Tuning a minibinder against a GNAT family acyltransferase

The target was a predicted GNAT family N-acyltransferase from Nitrosovibrio sp. Nv17: MDDSRIVSAIPAYTLRAASWQRDEAALRSVRESVFVQEQHVPPELEWDGLDAHCLHLLAVDAAGRALGTARLLLADGILGRMAVLKPVRGCGIGSALLARMVEEAKKRQMQEVVLNAQLRAQAFYTRFGFRGSGETFSDAGICHIRMSLKLT

The starting design was a 72-residue minibinder: QDVTVYPVALTREEFEALAREAGYEPIEDEDLPNFRFRPIGAEGDGDAPAYAVPRDDDENRYMVLFPRDLRR

Predicted structure:
């Protein structure tokens, strides 16, 4: 059958820079759905008070609905809160968010991007050149490994 | 700056052709794993490069992110 009819094929969408001041509701909606409801991250760990100090990205559809997000803590180059809504996973939104965030870090002349990857996401970040280091650890009840990407 | 993502799965030959038709040329000396393009004639990386990145589910297929809407 024609693969163009697969539910995972979605129309073009927009990646845009977002800020906590302007976009708090959309950012909360995606992260609440993915981390708090789906992954059971305790809310006090998800909402850590750092969002106002981050660059955020949103992936939005033509109707303006948020499909996914990521944040970069600008002081330290820490990428986190990478989330894509469950119905639209497997369509490249995570790759697009990551590529855009890496470009934003490069434009800001950062020396590297670091993150704590859930173990099940390690292969995804490795495809983009991130290298793992150190031992695995638990964060919010989920196993993680620290990964970094050097920028030039 | 808004970036329009076209989630059509493309081969390398296809996204290179699409970028060229859109007025972009490859950026040489790329240390990152994604493919980057700049507007033809731009200095350095340009202000708003385009990218071809692997799909989440198939690193042999790519989608293209352009800094402007190419649907028109």
């Amino acid at each position: 059958m024609d693969d163009s009819r697969i539910v995972s094929a979605i129309p073009a969408y927009t990646l845009r820079a977002a800020s906590w001041q302007r976009d708090e509701a959309a950012l909360r909606s995606v992260r609440e759905s993915v981390f708090v409801q789906e992954q059971h991250v305790p809310p006090e760990l998800e909402w850590d008070g750092l969002d106002a100090h981050c660059l955020h990205l949103l992936a939005v559809d033509a109707a303006g609905r948020a499909l996914g997000t990521a944040r970069l803590l600008l002081a330290d180059g820490i990428l986190g809160r990478m989330a894509v809504l469950k119905p639209v996973r497997g369509c490249g939104i995570g790759s697009a968010l990551l590529a855009r965030m890496v470009e934003e870090a490069k434009k800001r002349q950062m020396q590297e991007v670091v993150l704590n990857a859930q173990l099940r996401a390690q292969a995804f970040y490795t495809r983009f050149g991130f290298r793992g280091s150190g031992e695995t650890f638990s964060d919010a009840g989920i196993c993680h490994i620290r990964m970094s990407l050097k920028l030039t | 700056q808004d970036v329009t993502v076209y989630p059509v799965a493309l081969t390398r030959e296809e996204f290179e052709a699409l970028a060229r038709e859109a007025g972009y040329e490859p950026i040489e000396d790329e240390d990152l794993p994604n493919f980057r393009f700049r507007p033809i004639g731009a200095e350095g990386d340009g202000d708003a490069p385009a990218y071809a990145v692997p799909r989440d589910d198939d690193e042999n297929r790519y989608m293209v992110l352009f800094p402007r809407d190419l649907r028109r």

The site included a target strand, Tyr13 to Arg16, which paired with the binder's first strand. Around it lay the target's loops at Ile10 to Ala12 and Gly90 to Gly92, a helical face from Ser95 to Lys106, and a helical patch at Arg127 and Phe128.

Every structure and outcome here came from computational prediction, and none was measured. Each candidate added swaps to the best binder so far, the incumbent, and was compared with it.

Candidate 1. With Val5Phe introduced, the binder's predicted affinity fell. Val5 had sat in the first strand, hydrogen bonding backbone to backbone with target Tyr13 and packing against the target's Tyr13, Leu15 and Ala96. Phenylalanine looked plausible for such a hydrophobic spot, but the variant could not be placed reliably, leaving the loss unexplained.

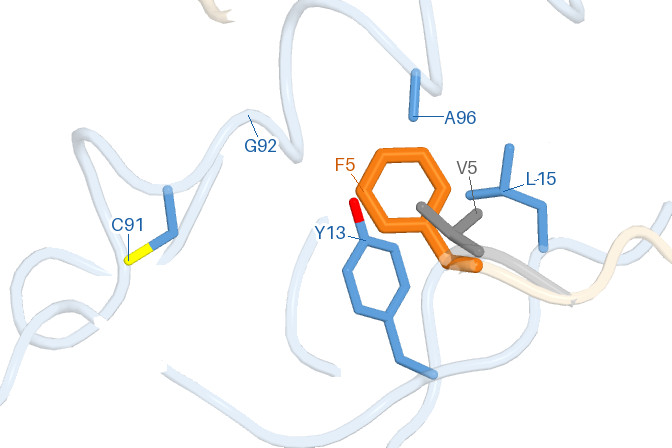
Val5Phe laid onto the earlier pose near target Tyr13, Leu15 and Ala96, with the old side chain gray, the new one orange and target residues blue. The close-ups each come from a single predicted structure, whose polar contacts are dashed; the text goes by what most predictions agree on, which may be fewer bonds.

Candidate 2. The interaction made by the Leu32Tyr, Arg36Gly and Tyr51Asn variant was predicted to lose strength, and its pose was uncertain. Binder Leu32 had only grazed the target, but the strand residues Arg36 and Tyr51 had both met target Glu103, through a salt bridge and packing respectively. Removing those side chains may have hurt, though no swap was isolated.

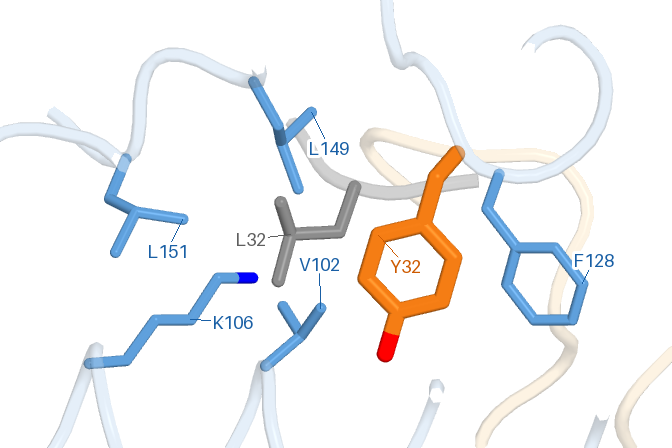
Leu32Tyr near target Lys106, Phe128 and Leu149.

Candidate 3. Once Val5Tyr was introduced, the modelled interaction strengthened greatly, giving a new incumbent. Tyr5 kept the backbone bond to target Tyr13 and packed on the target's Tyr13 and Ala96. The pose shifted: binder Asp2, Thr4 and Leu32 gained contacts with target Arg16, Thr14 and Phe128 respectively, while Tyr51, Val53 and Pro54 gave up some on the target's Ser95 helix. Since phenylalanine had fared worse, the hydroxyl probably mattered, although no hydrogen bond from it appeared.

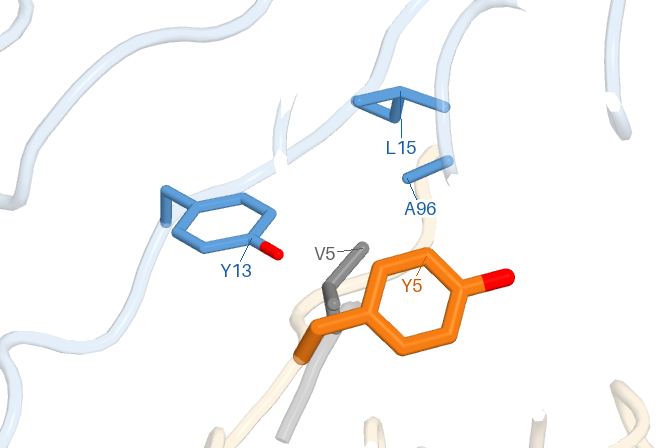
Val5Tyr beside target Tyr13, Leu15 and Ala96.

Candidate 4. Next came Tyr5Asp, Phe35Glu and Met63Thr. They hurt predicted binding badly and left no dependable pose. All replaced strand side chains that had packed on the target: Tyr5 on Tyr13 and Ala96, Phe35 on Arg127, and Met63 on Ile10 and Cys91. Smaller or charged replacements likely suited those surfaces poorly, but the blame could not be divided.

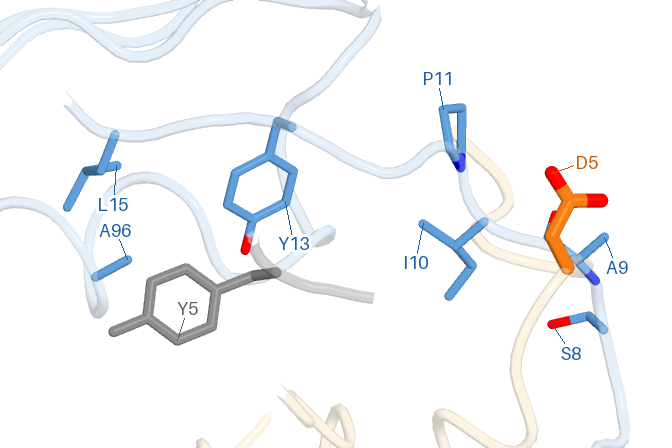
Tyr5Asp laid onto the earlier pose near target Tyr13, Leu15 and Ala96.

Candidate 5. The binder was altered by Tyr51Glu, and its computed grip loosened sharply. In the incumbent, Tyr51 had packed on target Ala99 and hydrogen bonded to target Glu103. The variant had no clear placement, perhaps because it traded a packing ring for a negative charge beside another negative charge.

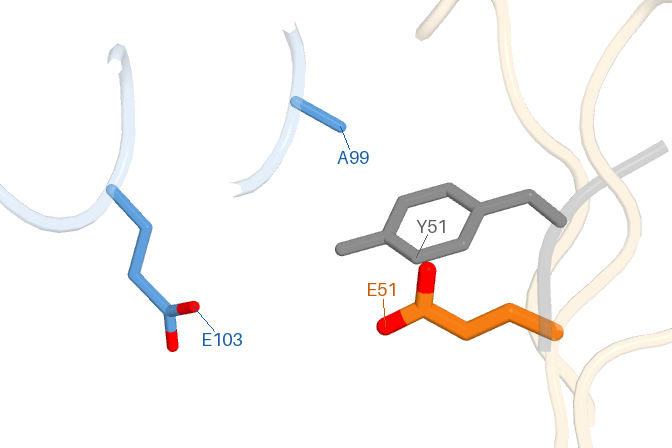
Tyr51Glu near target Ala99 and Glu103.

Candidate 6. With Leu10Val, Pro49Arg and Pro54Gly introduced, predicted affinity dropped. The old residues had only brushed the target, and their replacements made no lasting contact, even though Arg49 might have paired with target Glu103. Packing on the target's Arg127 and Phe128 passed from binder Leu32 and Phe35 to Pro33 and Asn34. Losing the prolines may have relaxed the binder's loops.

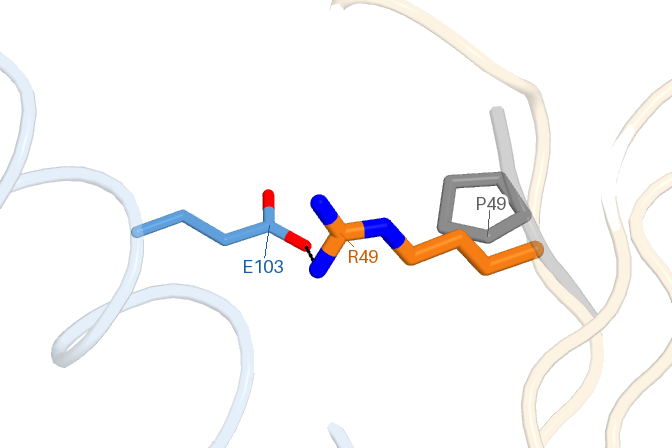
Pro49Arg near target Glu103.

Candidate 7. The interaction made by the Val3Ala variant was modelled as far weaker, with no settled pose. Val3 had hydrogen bonded through its backbone to target Leu15. Alanine can make that same bond, but it favors strands less than branched valine does, so the swap may have undermined the pairing.

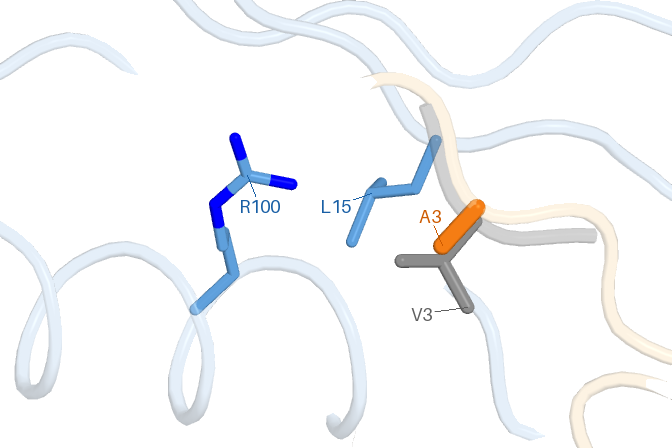
Val3Ala near target Leu15 and Arg100.

Candidate 8. Once Tyr5Val, Ala19Leu and Phe35Leu were introduced, the predicted interaction weakened greatly and the binder's position became uncertain. Ala19, in a binder helix, had made no regular contact. The other swaps removed the rings that lay on target Tyr13 and Arg127. Undoing the earlier gain at position 5 was the obvious suspect, though it was not tested alone here.

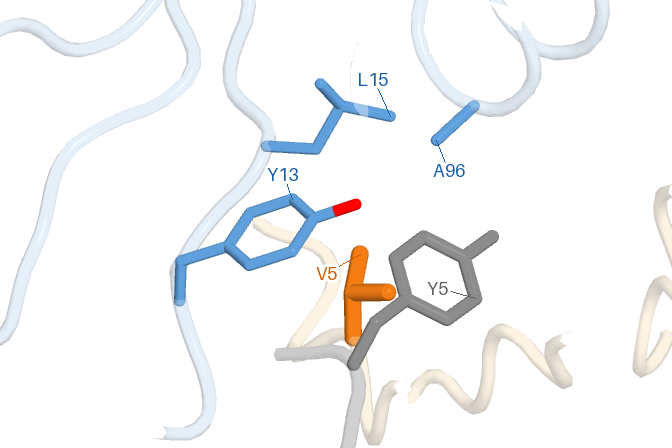
Tyr5Val near target Tyr13, Leu15 and Ala96.

Candidate 9. Then came Val3Ile, Pro33Asp and Met63Leu. They helped predicted binding, and all were carried into the new incumbent. Ile3 preserved the backbone bond to target Leu15, while Leu63 stayed on target Cys91 but left Ile10. In a binder loop, Asp33 packed on target Arg127 and bonded with it backbone to backbone, where proline, which lacks an amide hydrogen, had made no stable contact. Binder Asn34 picked up target Phe128 as Phe35 left Arg127. The loop's new fit may explain the gain, but the credit belonged to the set.

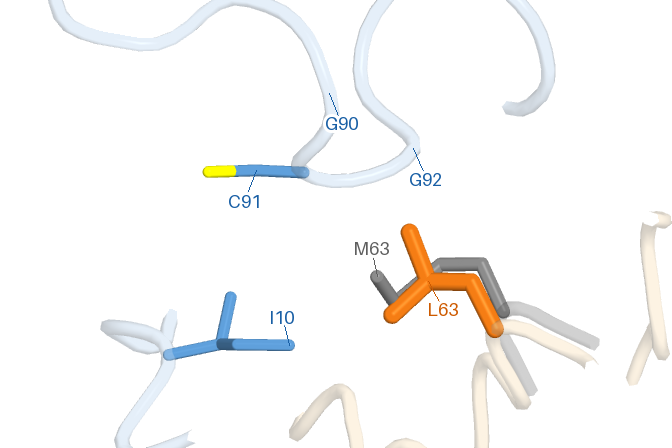
Met63Leu beside target Ile10, Gly90, Cys91 and Gly92.

Candidate 10. The binder was altered by Ile3Val, Tyr51Ile and Leu63Tyr, and its modelled grip loosened. Val3 kept the strand pairing, and Tyr63 spread beyond target Cys91 to Ile10 and Gly90. Ile51, however, only skimmed target Ala96 and Ala99 and could not hydrogen bond to target Glu103. That loss may have outweighed the extra packing.

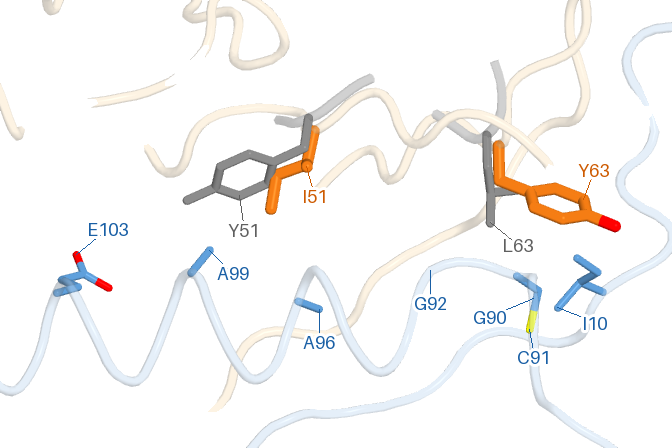
Leu63Tyr and Tyr51Ile near target Ile10, Cys91, Ala99 and Glu103.

Candidate 11. With Ile3Val, Asp56Glu and Leu63Tyr introduced, computed affinity fell steeply. Val3 still paired with target Leu15, and loop residue Glu56 grazed target Arg127 just as aspartate had. Tyr63 again packed broadly, adding a hydrogen bond to the backbone of target Gly90, and binder Asp45 gained a salt bridge to target Lys106. These contacts did not explain the fall.

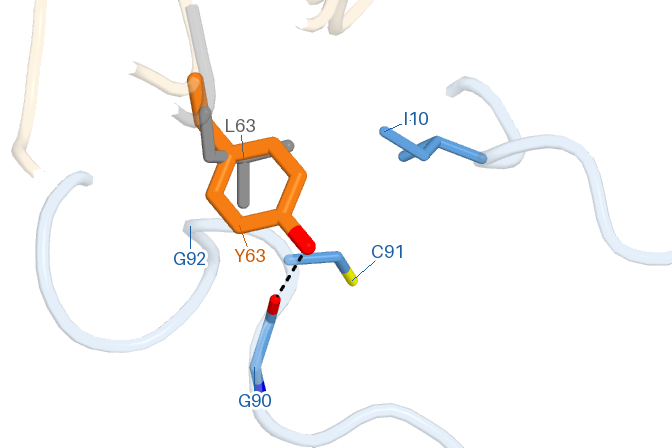
Leu63Tyr beside target Ile10, Gly90, Cys91 and Gly92.

Candidate 12. The interaction made by the Tyr5Val variant lost much of its predicted strength. Tyr5 had been lying against the target's Tyr13, Leu15 and Ala96, and with valine no trustworthy pose emerged. This isolated the swap from candidate 8 and suggested that the shifted binding arrangement depended on tyrosine.

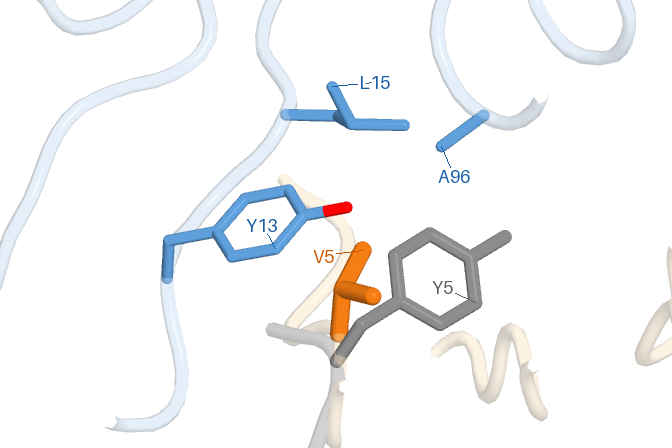
Tyr5Val alongside target Tyr13, Leu15 and Ala96.

Candidate 13. Once Tyr6Lys was introduced, the modelled interaction weakened. Tyr6, just past the binder's first strand, had packed on target Ala12, which lysine hardly reached. A flat ring probably covered that small nonpolar residue better than a flexible, charged chain. The salt bridge from binder Asp45 to target Lys106 reappeared without making up the difference.

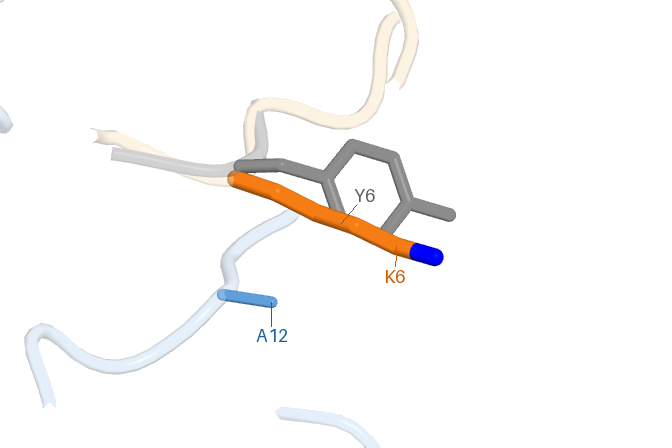
Tyr6Lys near target Ala12.

Candidate 14. The next swap was Pro7Tyr. It hurt predicted binding severely. Pro7, in the same binder loop, had nestled against target Ile10 and Tyr13, whereas the variant could not be positioned with confidence. Tyrosine may have been too bulky, or the loop may have needed proline's rigidity.

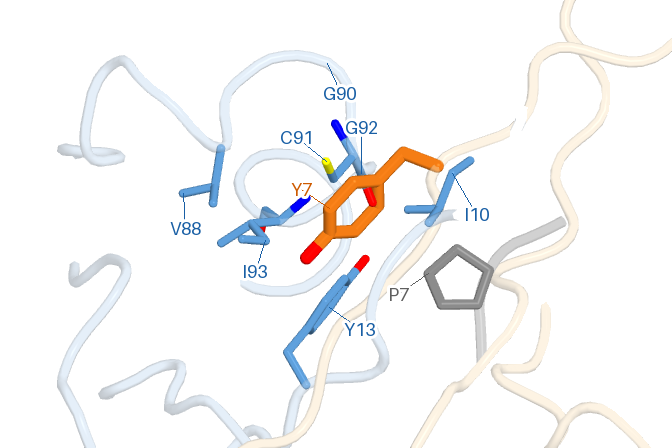
Pro7Tyr laid onto the earlier pose near target Ile10, Tyr13 and Cys91.

Candidate 15. The binder was altered by Pro7Met, and its predicted grip became far looser, again without a reliable pose. Methionine is hydrophobic and more pliable than tyrosine, yet it also failed to stand in for proline against target Ile10 and Tyr13. Both results pointed to a need for proline's compact shape or constrained backbone.

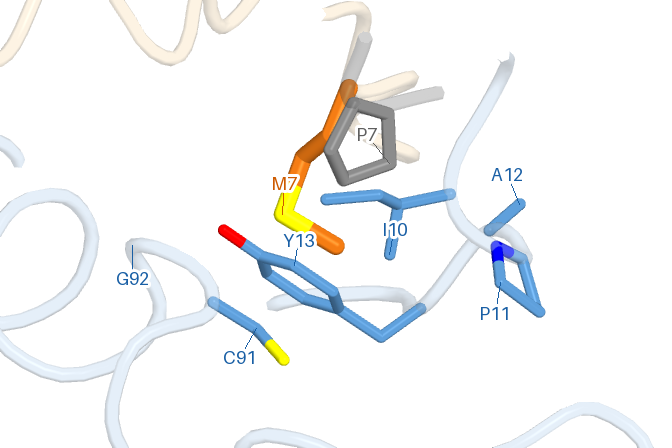
Pro7Met near target Ile10, Pro11, Ala12 and Tyr13.

Candidate 16. With Pro54Asn, Arg55Ser and Arg71Tyr introduced, modelled affinity plunged and the pose was left in doubt. Among these binder loop residues, Pro54 had packed on target Arg127, Arg55 had grazed target Gly90, and Arg71 had made no persistent contact. Losing Pro54 was a plausible cause, as in candidate 6, but neither candidate changed it alone.

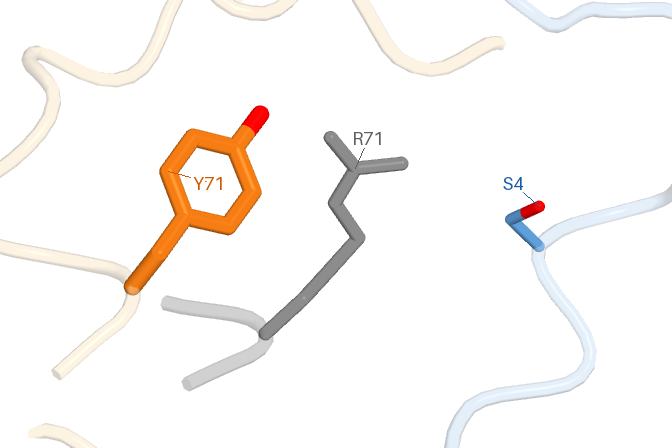
Arg71Tyr laid onto the earlier pose near target Ser4.

Candidate 17. The interaction made by the Ile3Tyr variant was predicted to lose strength. Tyr3 retained the backbone bond to target Leu15 and added packing on target Arg100, so the contacts offered no reason for the decline. Alongside the alanine result, it hinted that this strand position preferred a medium-sized, branched side chain.

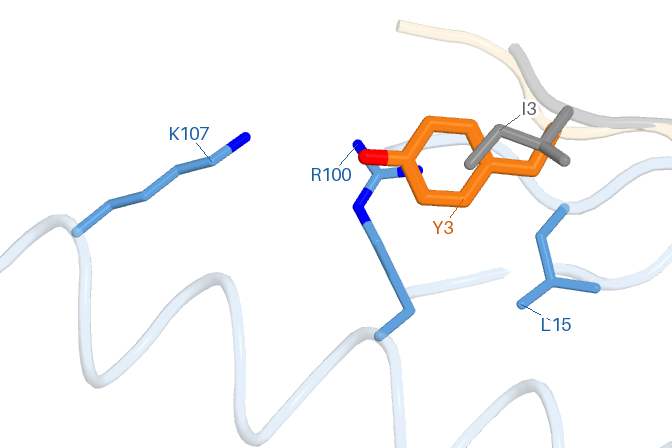
Ile3Tyr near target Leu15, Arg100 and Lys107.

Candidate 18. Once Asn34Ile was introduced, the predicted interaction strengthened, and this became the incumbent. Ile34 packed on target Arg127 and Phe128, just as asparagine had. A nonpolar side chain probably suited the phenyl ring and arginine's hydrocarbon stem better than an amide did. Binder Asp45 also bridged to target Lys106, though it had done so in weaker candidates too.

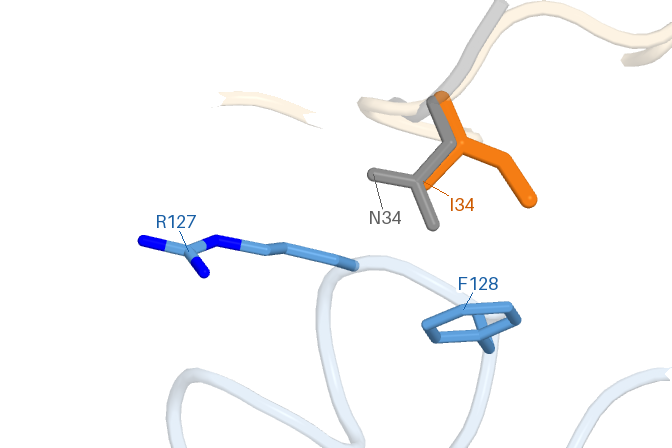
Asn34Ile beside target Arg127 and Phe128.

Candidate 19. Then there were Ala9Lys, Asp47Glu and Glu59Pro. They left predicted binding about the same, so the incumbent stayed. Lys9, in the binder's second strand, packed on target Ile10 where alanine had only brushed it, while loop positions 47 and 59 still made no regular contact. The salt bridge from binder Asp45 to target Lys106 disappeared with no evident net cost.

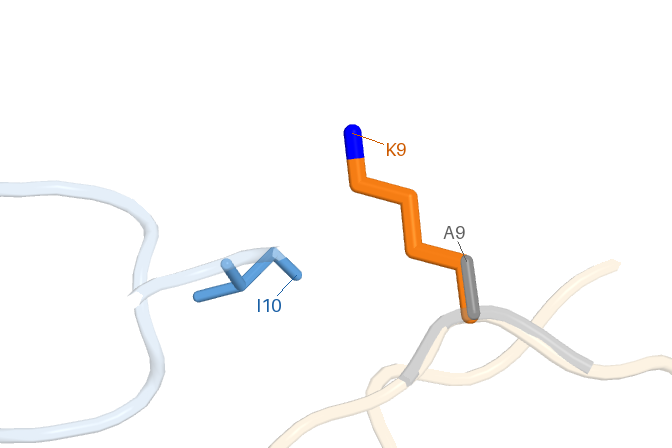
Ala9Lys near target Ile10.

The best design overall was candidate 18, which carried Val3Ile, Val5Tyr, Pro33Asp, Asn34Ile and Met63Leu. It had a confidently modelled interface and was predicted to bind far better than the start.

Its sequence was: QDITYYPVALTREEFEALAREAGYEPIEDEDLDIFRFRPIGAEGDGDAPAYAVPRDDDENRYLVLFPRDLRR

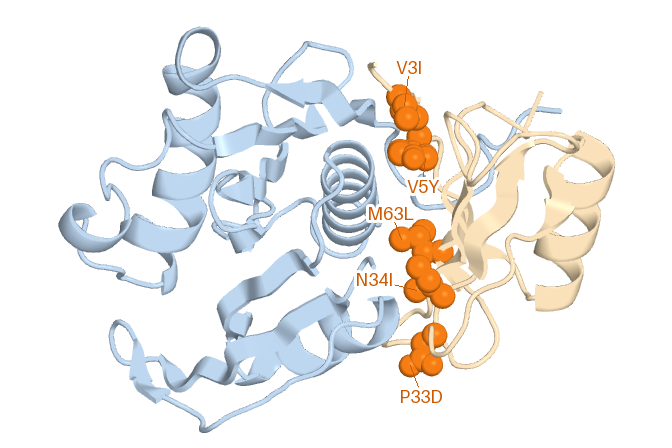
The final complex, with the target pale blue, the binder pale orange and side chains that differ from the start shown as orange spheres.

Above all, the predictions favored a binder strand paired with target Tyr13 and Leu15. That meant branched isoleucine or valine at binder position 3 and tyrosine specifically at 5, followed by a ring at 6 over target Ala12 and proline at 7 against target Ile10 and Tyr13.

At the target's Arg127 and Phe128, they favored hydrophobic isoleucine at binder position 34. Asp33, with its backbone bond to target Arg127, and Leu63, on target Cys91, were supported only as part of a group. Binder Tyr51 was worth keeping over target Ala99, and Pro54 probably was too.

The predictions argued against shrinking or greatly enlarging binder position 3, replacing Tyr5 or Pro7, and putting lysine at 6 or an acid at 51 beside target Glu103. Extra contacts alone were a poor guide: tyrosine at binder position 3 or 63 touched more of the target, yet appeared only in designs predicted to bind less well.